Mutations in a minibinder against a DUF5615 domain-containing protein

Target sequence: MELILDECIAESTRLVLKEAGFKIVNVEDILNSGIEDEKIFEYSANQKIPIITHDRGFGILYHFSKIKPPTIIILQVLSPHPEATNKLLIKFLTHFDLDKPQNYDKLIIISKTNIRIRSK

Starting binder, 92 residues: MSEEEFEEIFRKNFEEFFKELLEKMKKEGEKYGVSDEDFEKMVSVFFNIIHYFLEKAYRYYEDDIEEFLKELKFVKEDYVEFFRDELEELQQ

Predicted complex (target, then binder):
């Protein structure tokens, strides 16, 4: 299962995702003419590859998408030690199958203490 | 409608959206006792993000302003929750 990660995602988060069996697609690997959030969003939607990001603006792209949006996971706030968020993220991904068609179009918000899920 | 008419409708609805969002953020900030300085910094960051993405999005809705306004309500709900989450982090 592939995941697109924002370049600002902590290295510890990248490592726990790799250890959980996810293949990380870096935003830079999508570059052809410069990085725009809209291009990353469209690539993610077309390829059905979820995005993990700190950028709350992807929630706006999700809400205003004219095409079926990809699943967006927003890591809302991280302490200097992201371990709590990493635990919630991995626990969520272990029990939420991103490969099921009904799960391709969710807005998921993970904070230090909770997980919120939006559907279109 | 002309592009000028659409821009005016868009601007007016943006002003109303940001006014309502600011009012909700003020209520949340009062509940958490946030300093005026931190409140203004947080609002500024959130408003810049929202403004940037909404300006890009409105062009896709030139022919469907009602749908655009409906989606704005969902954005407002999300950003009140994002703001509340950040206030909780500042308390810790």
């Amino acid at each position: 299962m592939e995941l697109i990660l924002d370049e600002c995602i902590a290295e510890s988060t990248r490592l726990v995702l790799k250890e959980a069996g996810f293949k990380i697609v870096n935003v830079e690997d999508i570059l052809n003419s410069g990085i725009e959030d809209e291009k990353i969003f469209e690539y993610s939607a077309n390829q059905k590859i979820p995005i993990i990001t700190h950028d709350r603006g992807f929630g706006i792209l999700y809400h205003f998408s004219k095409i079926k949006p990809p699943t967006i996971i927003i890591l809302q706030v991280l302490s200097p030690h992201p371990e709590a968020t990493n635990k919630l993220l991995i626990k969520f991904l272990t029990h939420f199958d991103l490969d099921k068609p009904q799960n391709y179009d969710k807005l998921i918000i993970i904070s230090k203490t909770n997980i919120r899920i939006r559907s279109k | 409608m002309s592009e000028e008419e659409f821009e005016e409708i868009f601007r007016k609805n943006f002003e109303e959206f940001f006014k309502e969002l600011l009012e909700k953020m003020k209520k949340e900030g009062e509940k958490y006792g946030v300093s005026d300085e931190d409140f203004e910094k947080m609002v500024s960051v959130f408003f810049n993000i929202i403004h940037y993405f909404l300006e890009k999005a409105y062009r896709y809705y030139e022919d469907d302003i009602e749908e655009f306004l409906k989606e704005l309500k969902f954005v407002k709900e999300d950003y009140v929750e994002f703001f509340r989450d950040e206030l909780e982090e500042l308390q810790q």

The binder meets the target with its second and third helices. At the center of the site is a target helix carrying G57, I60, L61, H63 and F64, a mostly nonpolar surface. Around it lie the target's basic R56, K66, K112, R116, R118 and K120, its acidic D37 and E38, and a stretch from Q76 to L78.

All structures here are predicted, and every effect on binding is a computed judgment of the modelled interface, not a measurement. Mutations are always in the binder. Each variant is compared with the parent sequence, the best design up to that point.

E89Q leaves computed binding about the same. The glutamate forms a salt bridge with target K112. Glutamine instead hydrogen-bonds to the backbone of target Q76 and L78 and rests against L78, while binder Q92 loses its hydrogen bond to K112. The new contacts may offset the old, and the parent sequence stays.

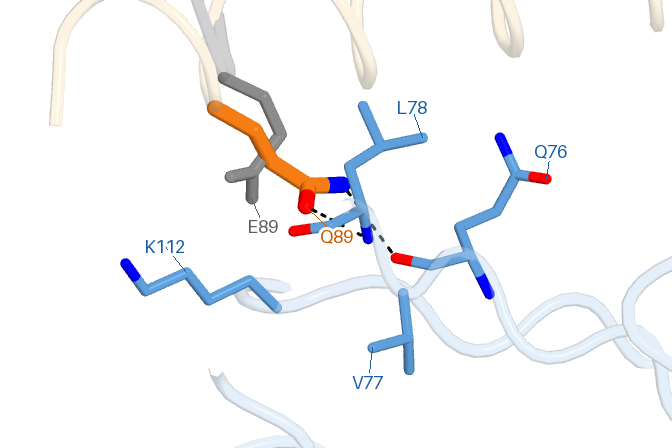
E89Q near target Q76, V77, L78 and K112, with the old side chain in gray, the new one in orange and target residues in blue. The close-ups each come from a single predicted structure, whose polar contacts are dashed; the description keeps to bonds found in a majority of the models.

F82L brings a large predicted loss. The phenylalanine lies against target R56, Q76 and I109. Leucine reaches the same residues and adds a hydrogen bond from its backbone to Q76, and binder D78 moves against target R118. The contacts do not explain the loss, though the branched side chain may fit this spot poorly.

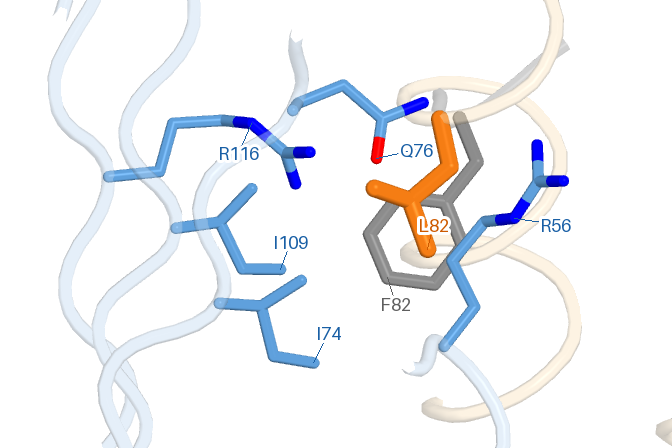
F82L with target R56, I74, Q76, I109 and R116.

K56H is predicted to be harmful. The lysine lies along target E38, which histidine hardly reaches. A long, positive side chain probably suits this acidic edge better than a shorter, mostly neutral ring.

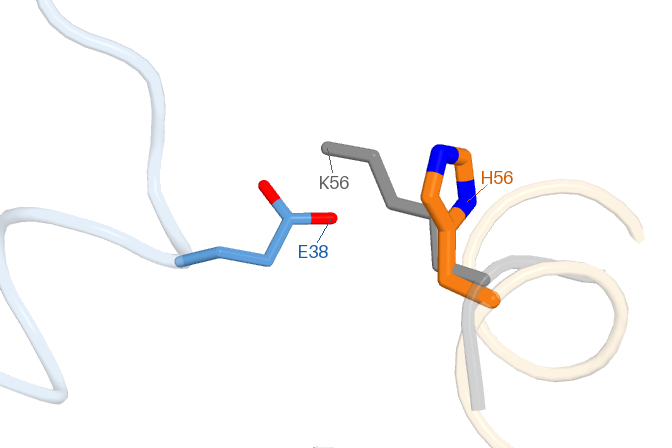
K56H beside target E38.

E81Q scores level with the parent sequence. The glutamate makes salt bridges with target R116 and R118. Glutamine gives up both but still leans on R116. The charge seems dispensable here, perhaps because binder D78 and D85 also pair with these arginines.

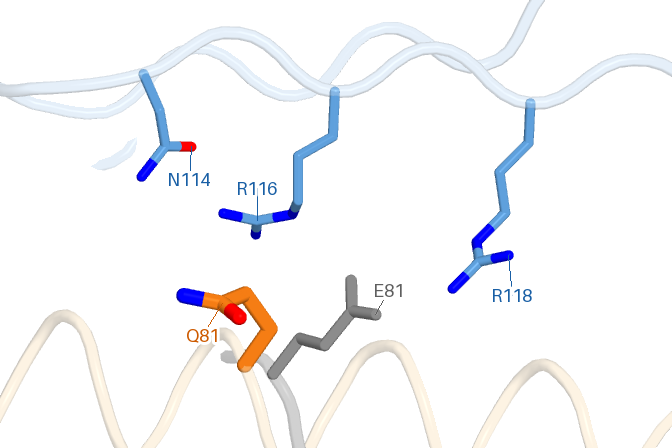
E81Q with target N114, R116 and R118.

F74W is predicted to be harmless, with no gain. The phenylalanine touches target H63, and the larger tryptophan touches R118 as well. There appears to be room for a bigger ring but little reward for it, so F74 stays.

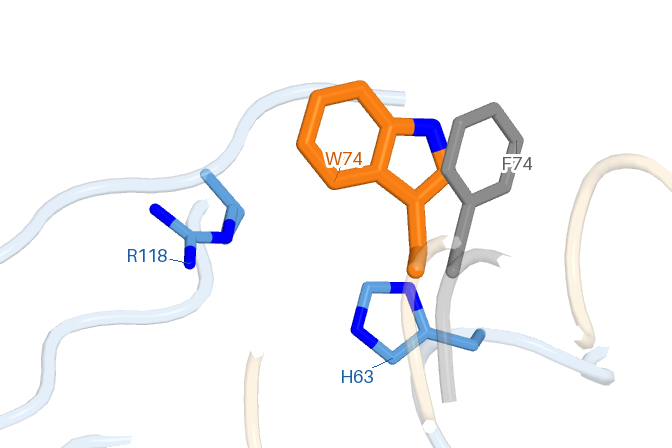
F74W with target H63 and R118.

With E71L, computed binding goes down sharply. Both side chains sit against target H63 and F64, but only glutamate forms a salt bridge with target K120. That pairing is the one visible loss, although a single comparison cannot establish it as the cause.

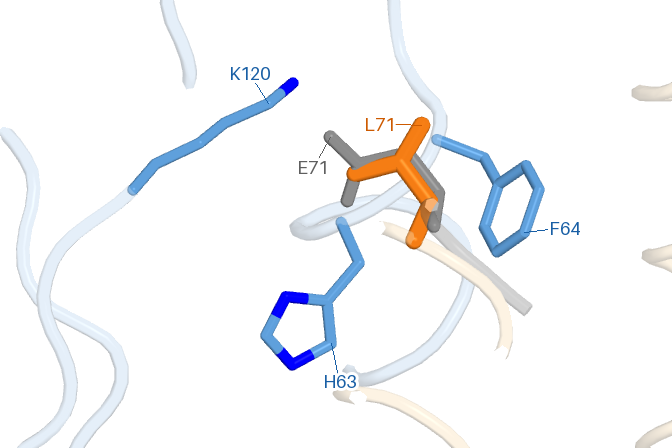
E71L with target H63, F64 and K120.

Y61Q is a poorer predicted binder. The tyrosine hydrogen-bonds to the backbone of target F64 and lies against F64 and K66. Glutamine preserves the hydrogen bond but loses the packing, which suggests that the ring contributes in its own right.

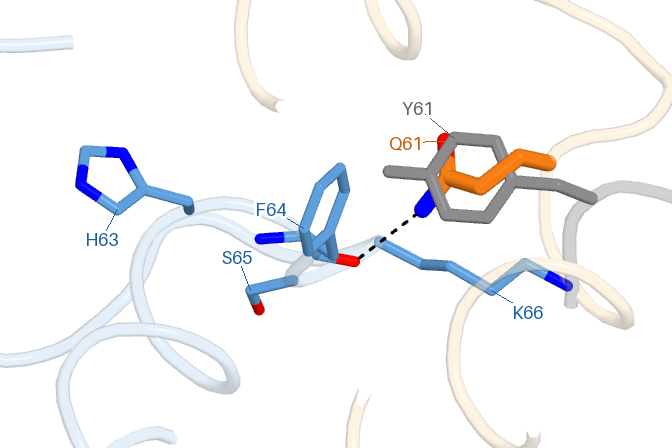
Y61Q with target H63, F64, S65 and K66.

Y61F scores far below the parent sequence. Phenylalanine keeps the packing against target F64 and K66 but has no hydroxyl to bond with the F64 backbone. Farther away, binder V75 loses touch with target I60, and the salt bridge from binder E89 to target K112 breaks. Taken with Y61Q, this suggests that the position needs both ring and hydroxyl, with the hydrogen bond perhaps helping to seat the whole binder.

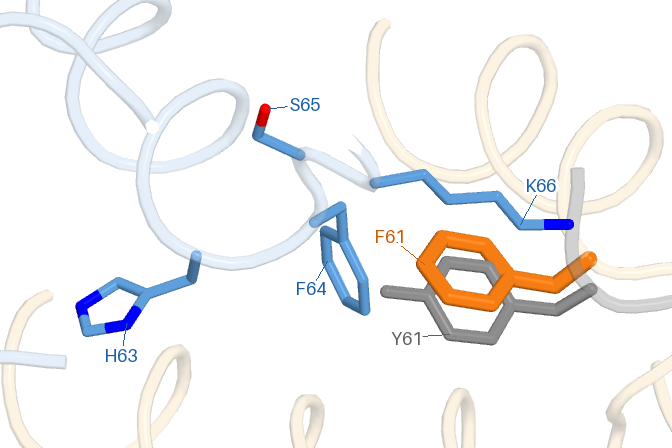
Y61F with target H63, F64, S65 and K66.

E86D gives a predicted gain. Aspartate retains the glutamate's salt bridge with target R56 and adds contact with target L78. Being one carbon shorter, it may fit more snugly between the two while supplying the same charge. E86D enters the parent sequence.

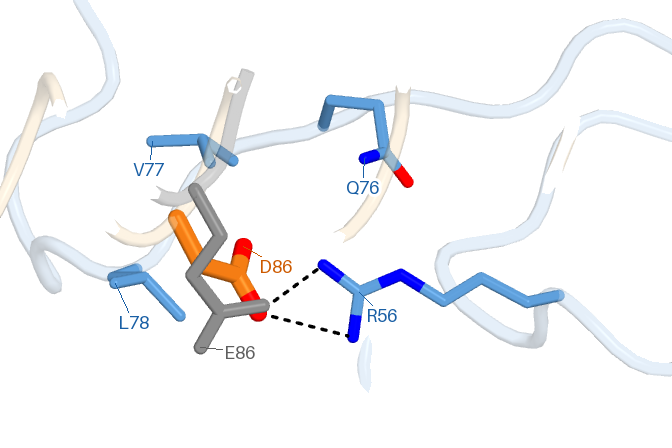
E86D with target R56, Q76, V77 and L78.

Computed binding goes up with F82M. Methionine keeps the phenylalanine's contacts with target Q76 and I109, lets go of R56, and hydrogen-bonds to Q76 through its backbone. Elsewhere, binder I49 meets target R56, binder Y79 bonds to the backbone of target I60, binder V75 leaves I60, and binder R84 comes close to the like-charged target R116. Leucine made the same bond to Q76 and fared badly, so the flexible, unbranched shape of methionine is a likelier reason for the gain. The parent sequence now carries E86D+F82M.

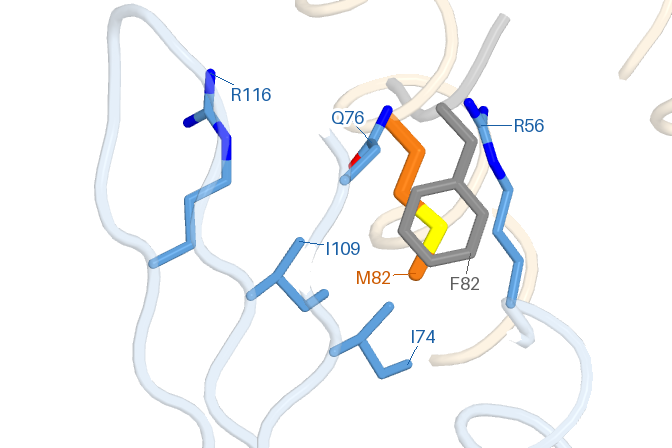
F82M with target R56, I74, Q76, I109 and R116.

E81D makes no real difference to computed binding. In this parent sequence the glutamate rests on target R116 and forms a salt bridge only with R118, whereas aspartate bridges to both. As with E81Q, the position seems insensitive to these charge pairings, and E81 stays.

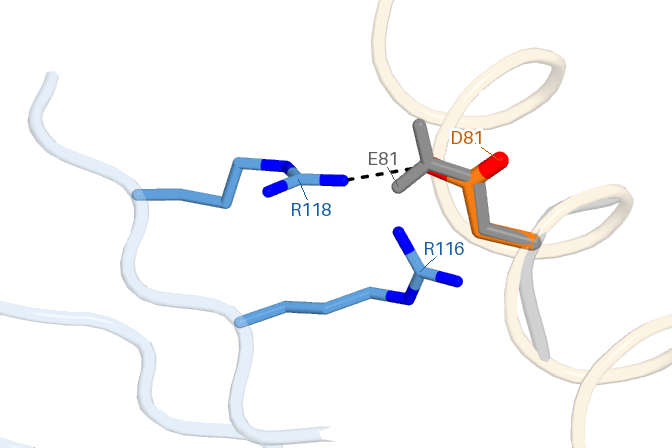
E81D with target R116 and R118.

R84D is a much poorer predicted binder. The arginine sits near target R116, where repulsion would be expected, yet the aspartate finds no stable partner on the target. Other contacts shift: binder F46 and I49 leave target R56 and binder F53 leaves target G57, while binder I49 and V75 gain target I60 and binder M82 gains R56. The effect may be indirect. Aspartate is a weak helix former, and among the binder's acidic E81, D85 and E88 it could unsettle the third helix.

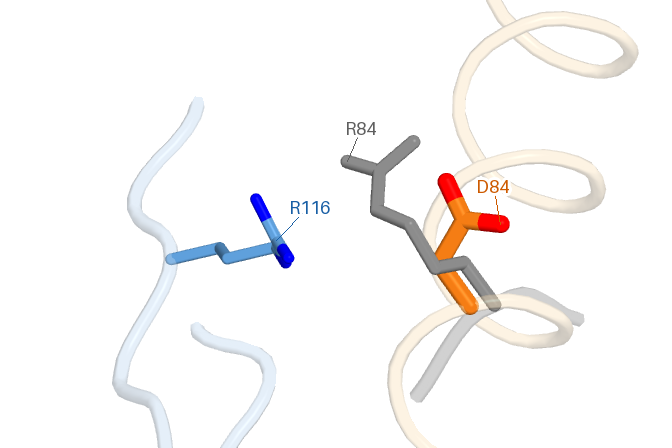
R84D near target R116.

E71M is predicted to be neutral. Here the glutamate touches target F64 and pairs with K120. Methionine drops the salt bridge and lies against both H63 and F64. Binder V75 regains target I60, while binder F46 loses target R56 and binder Q92 loses target K112. This parent sequence can apparently do without the K120 pairing, but the mutation is not kept.

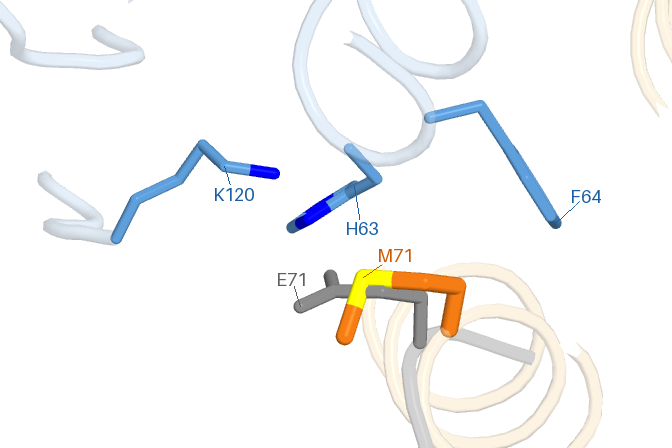
E71M with target H63, F64 and K120.

D86Q neither raises nor lowers computed binding appreciably. The aspartate has a salt bridge with target R56, a hydrogen bond to Q76 and contact with L78. Glutamine hydrogen-bonds to R56 and the Q76 backbone and packs against all three, and binder M82 also reaches R56. Since glutamine is as long as glutamate, shortness alone is unlikely to be what matters. Polar contact with R56 combined with contact to L78 fits the results better. D86 stays.

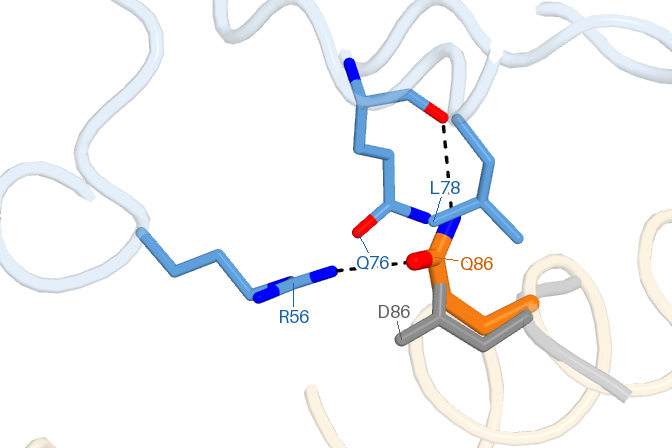
D86Q with target R56, Q76 and L78.

A57V scores above the parent sequence. Alanine and valine both touch target F64, but valine offers the ring more nonpolar surface and probably fills the space beside it better. Binder Y60 now rests on target K66 and binder V75 on target I60, while binder I49 leaves target R56. The parent sequence becomes E86D+F82M+A57V.

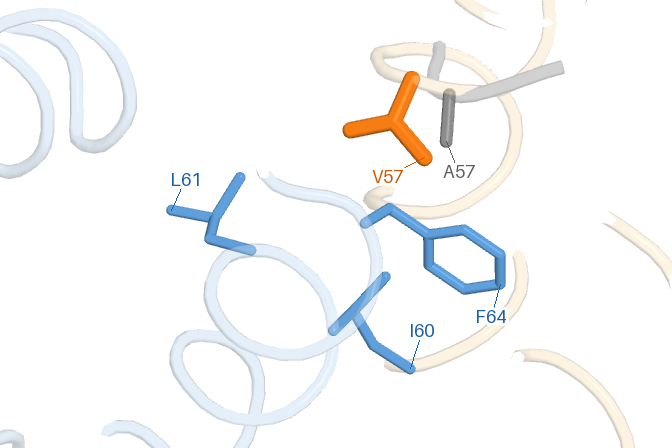
A57V with target I60, L61 and F64.

V75Q is predicted to be very harmful. The valine sits among target I60, H63 and F64. Glutamine gains a hydrogen bond to H63 and still touches H63 and F64, but loses I60. Binder E71 also loses its salt bridge with target K120, and packing is lost between binder D78 and target R118 and between binder Y79 and target R56. A longer, polar side chain in this nonpolar center likely disturbs its neighbors more than the new bond can repay.

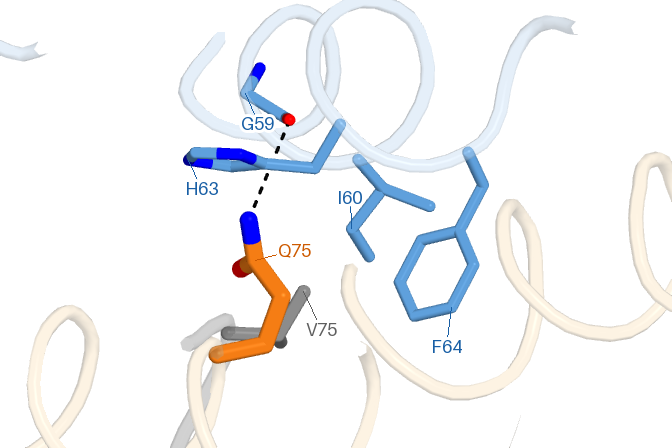
V75Q with target G59, I60, H63 and F64.

Computed binding holds steady with K27E. The position is on the binder's first helix, and neither side chain makes lasting contact with the target, which probably explains why reversing the charge matters so little. K27 stays.

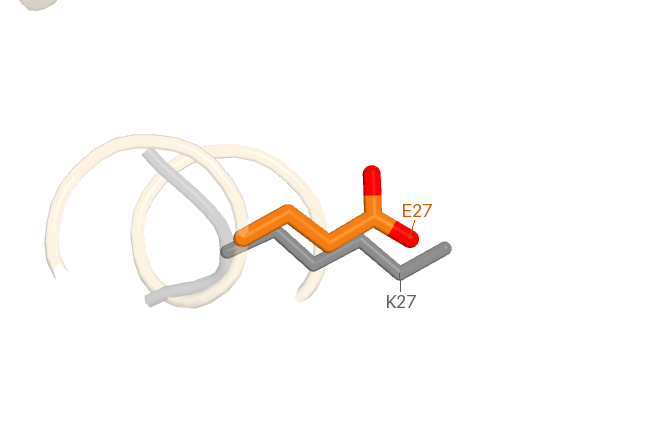
K27E, with no target residue close enough to be drawn.

L72I brings a predicted loss. Both isomers touch target F64, but with isoleucine binder V75 loses target I60, while binder M82 picks up target R56. Branching nearer the backbone may alter how the third helix settles on the nonpolar patch.

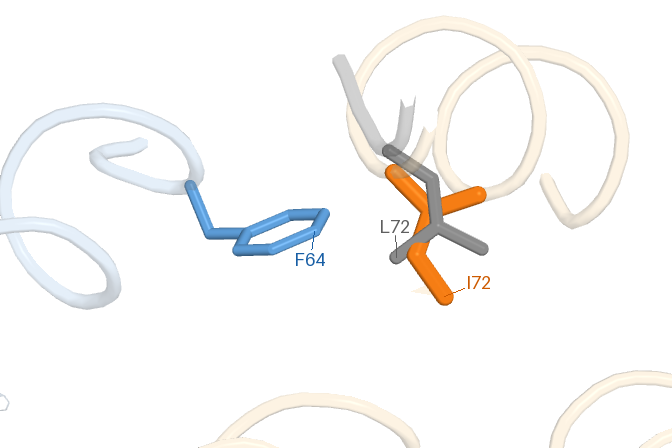
L72I beside target F64.

E71L, now made on E86D+F82M+A57V, scores about the same as the parent sequence. The glutamate touches target H63 and F64 and pairs with K120, whereas leucine keeps only F64. The same mutation caused a large predicted loss in the starting binder, where it also removed the salt bridge, so that bond alone cannot explain the difference. The mutations acquired since may make the interface less dependent on this position. E71 stays.

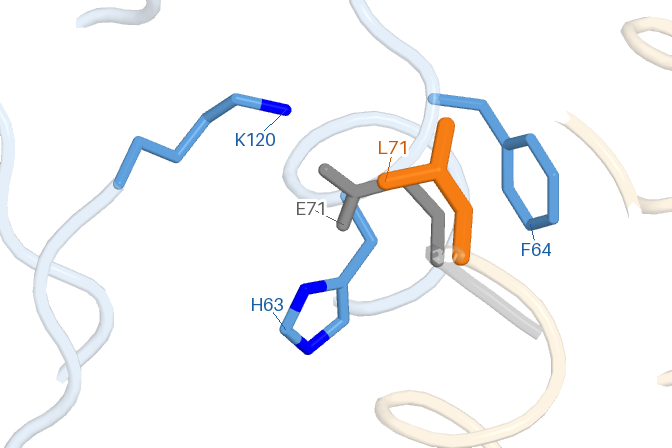
E71L in the updated parent sequence, with target H63, F64 and K120.

The best design is E86D+F82M+A57V. It is a far better predicted binder than the starting sequence, and its interface is modelled with confidence.

Final binder: MSEEEFEEIFRKNFEEFFKELLEKMKKEGEKYGVSDEDFEKMVSVFFNIIHYFLEKVYRYYEDDIEEFLKELKFVKEDYVEMFRDDLEELQQ

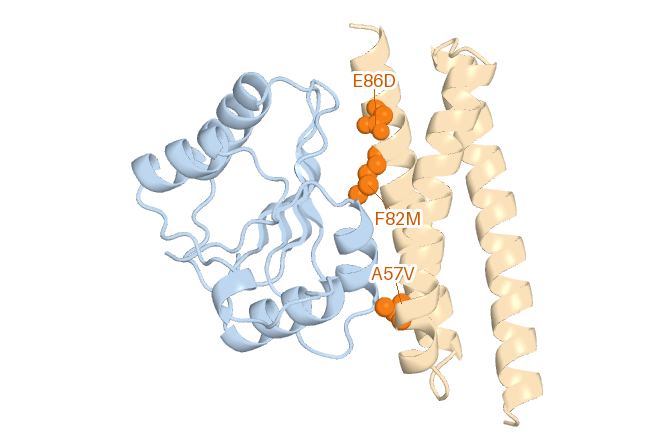
The whole final complex, with the target in pale blue, the binder in pale orange and the side chains that differ from the start as orange spheres.

The predictions favor a close nonpolar fit around target I60 and F64. On the binder, that means valine over alanine at 57, leucine over isoleucine at 72 and valine over glutamine at 75. Binder I50, F53, L54, F68 and Y79 complete this center in the model, though they are untested. At its rim, binder position 61 is best served by tyrosine, with a ring for target F64 and K66 and a hydroxyl for the F64 backbone.

Toward the end of the third helix, the predictions favor methionine at binder position 82, against target Q76 and I109, and a polar side chain at 86 that reaches both target R56 and L78, either aspartate or glutamine. At the acidic edge, binder K56 suits target E38 better than histidine does. Salt bridges from binder positions 81 and 89 appear optional, and the need for glutamate at 71 depends on the rest of the sequence.

The predictions argue most strongly against a polar side chain at binder position 75, removing the hydroxyl at 61, leucine at 82, and aspartate at 84, even though the neighboring target R116 seems to invite it. On this target, the shape of the packing is a better guide to computed binding than added charge pairs.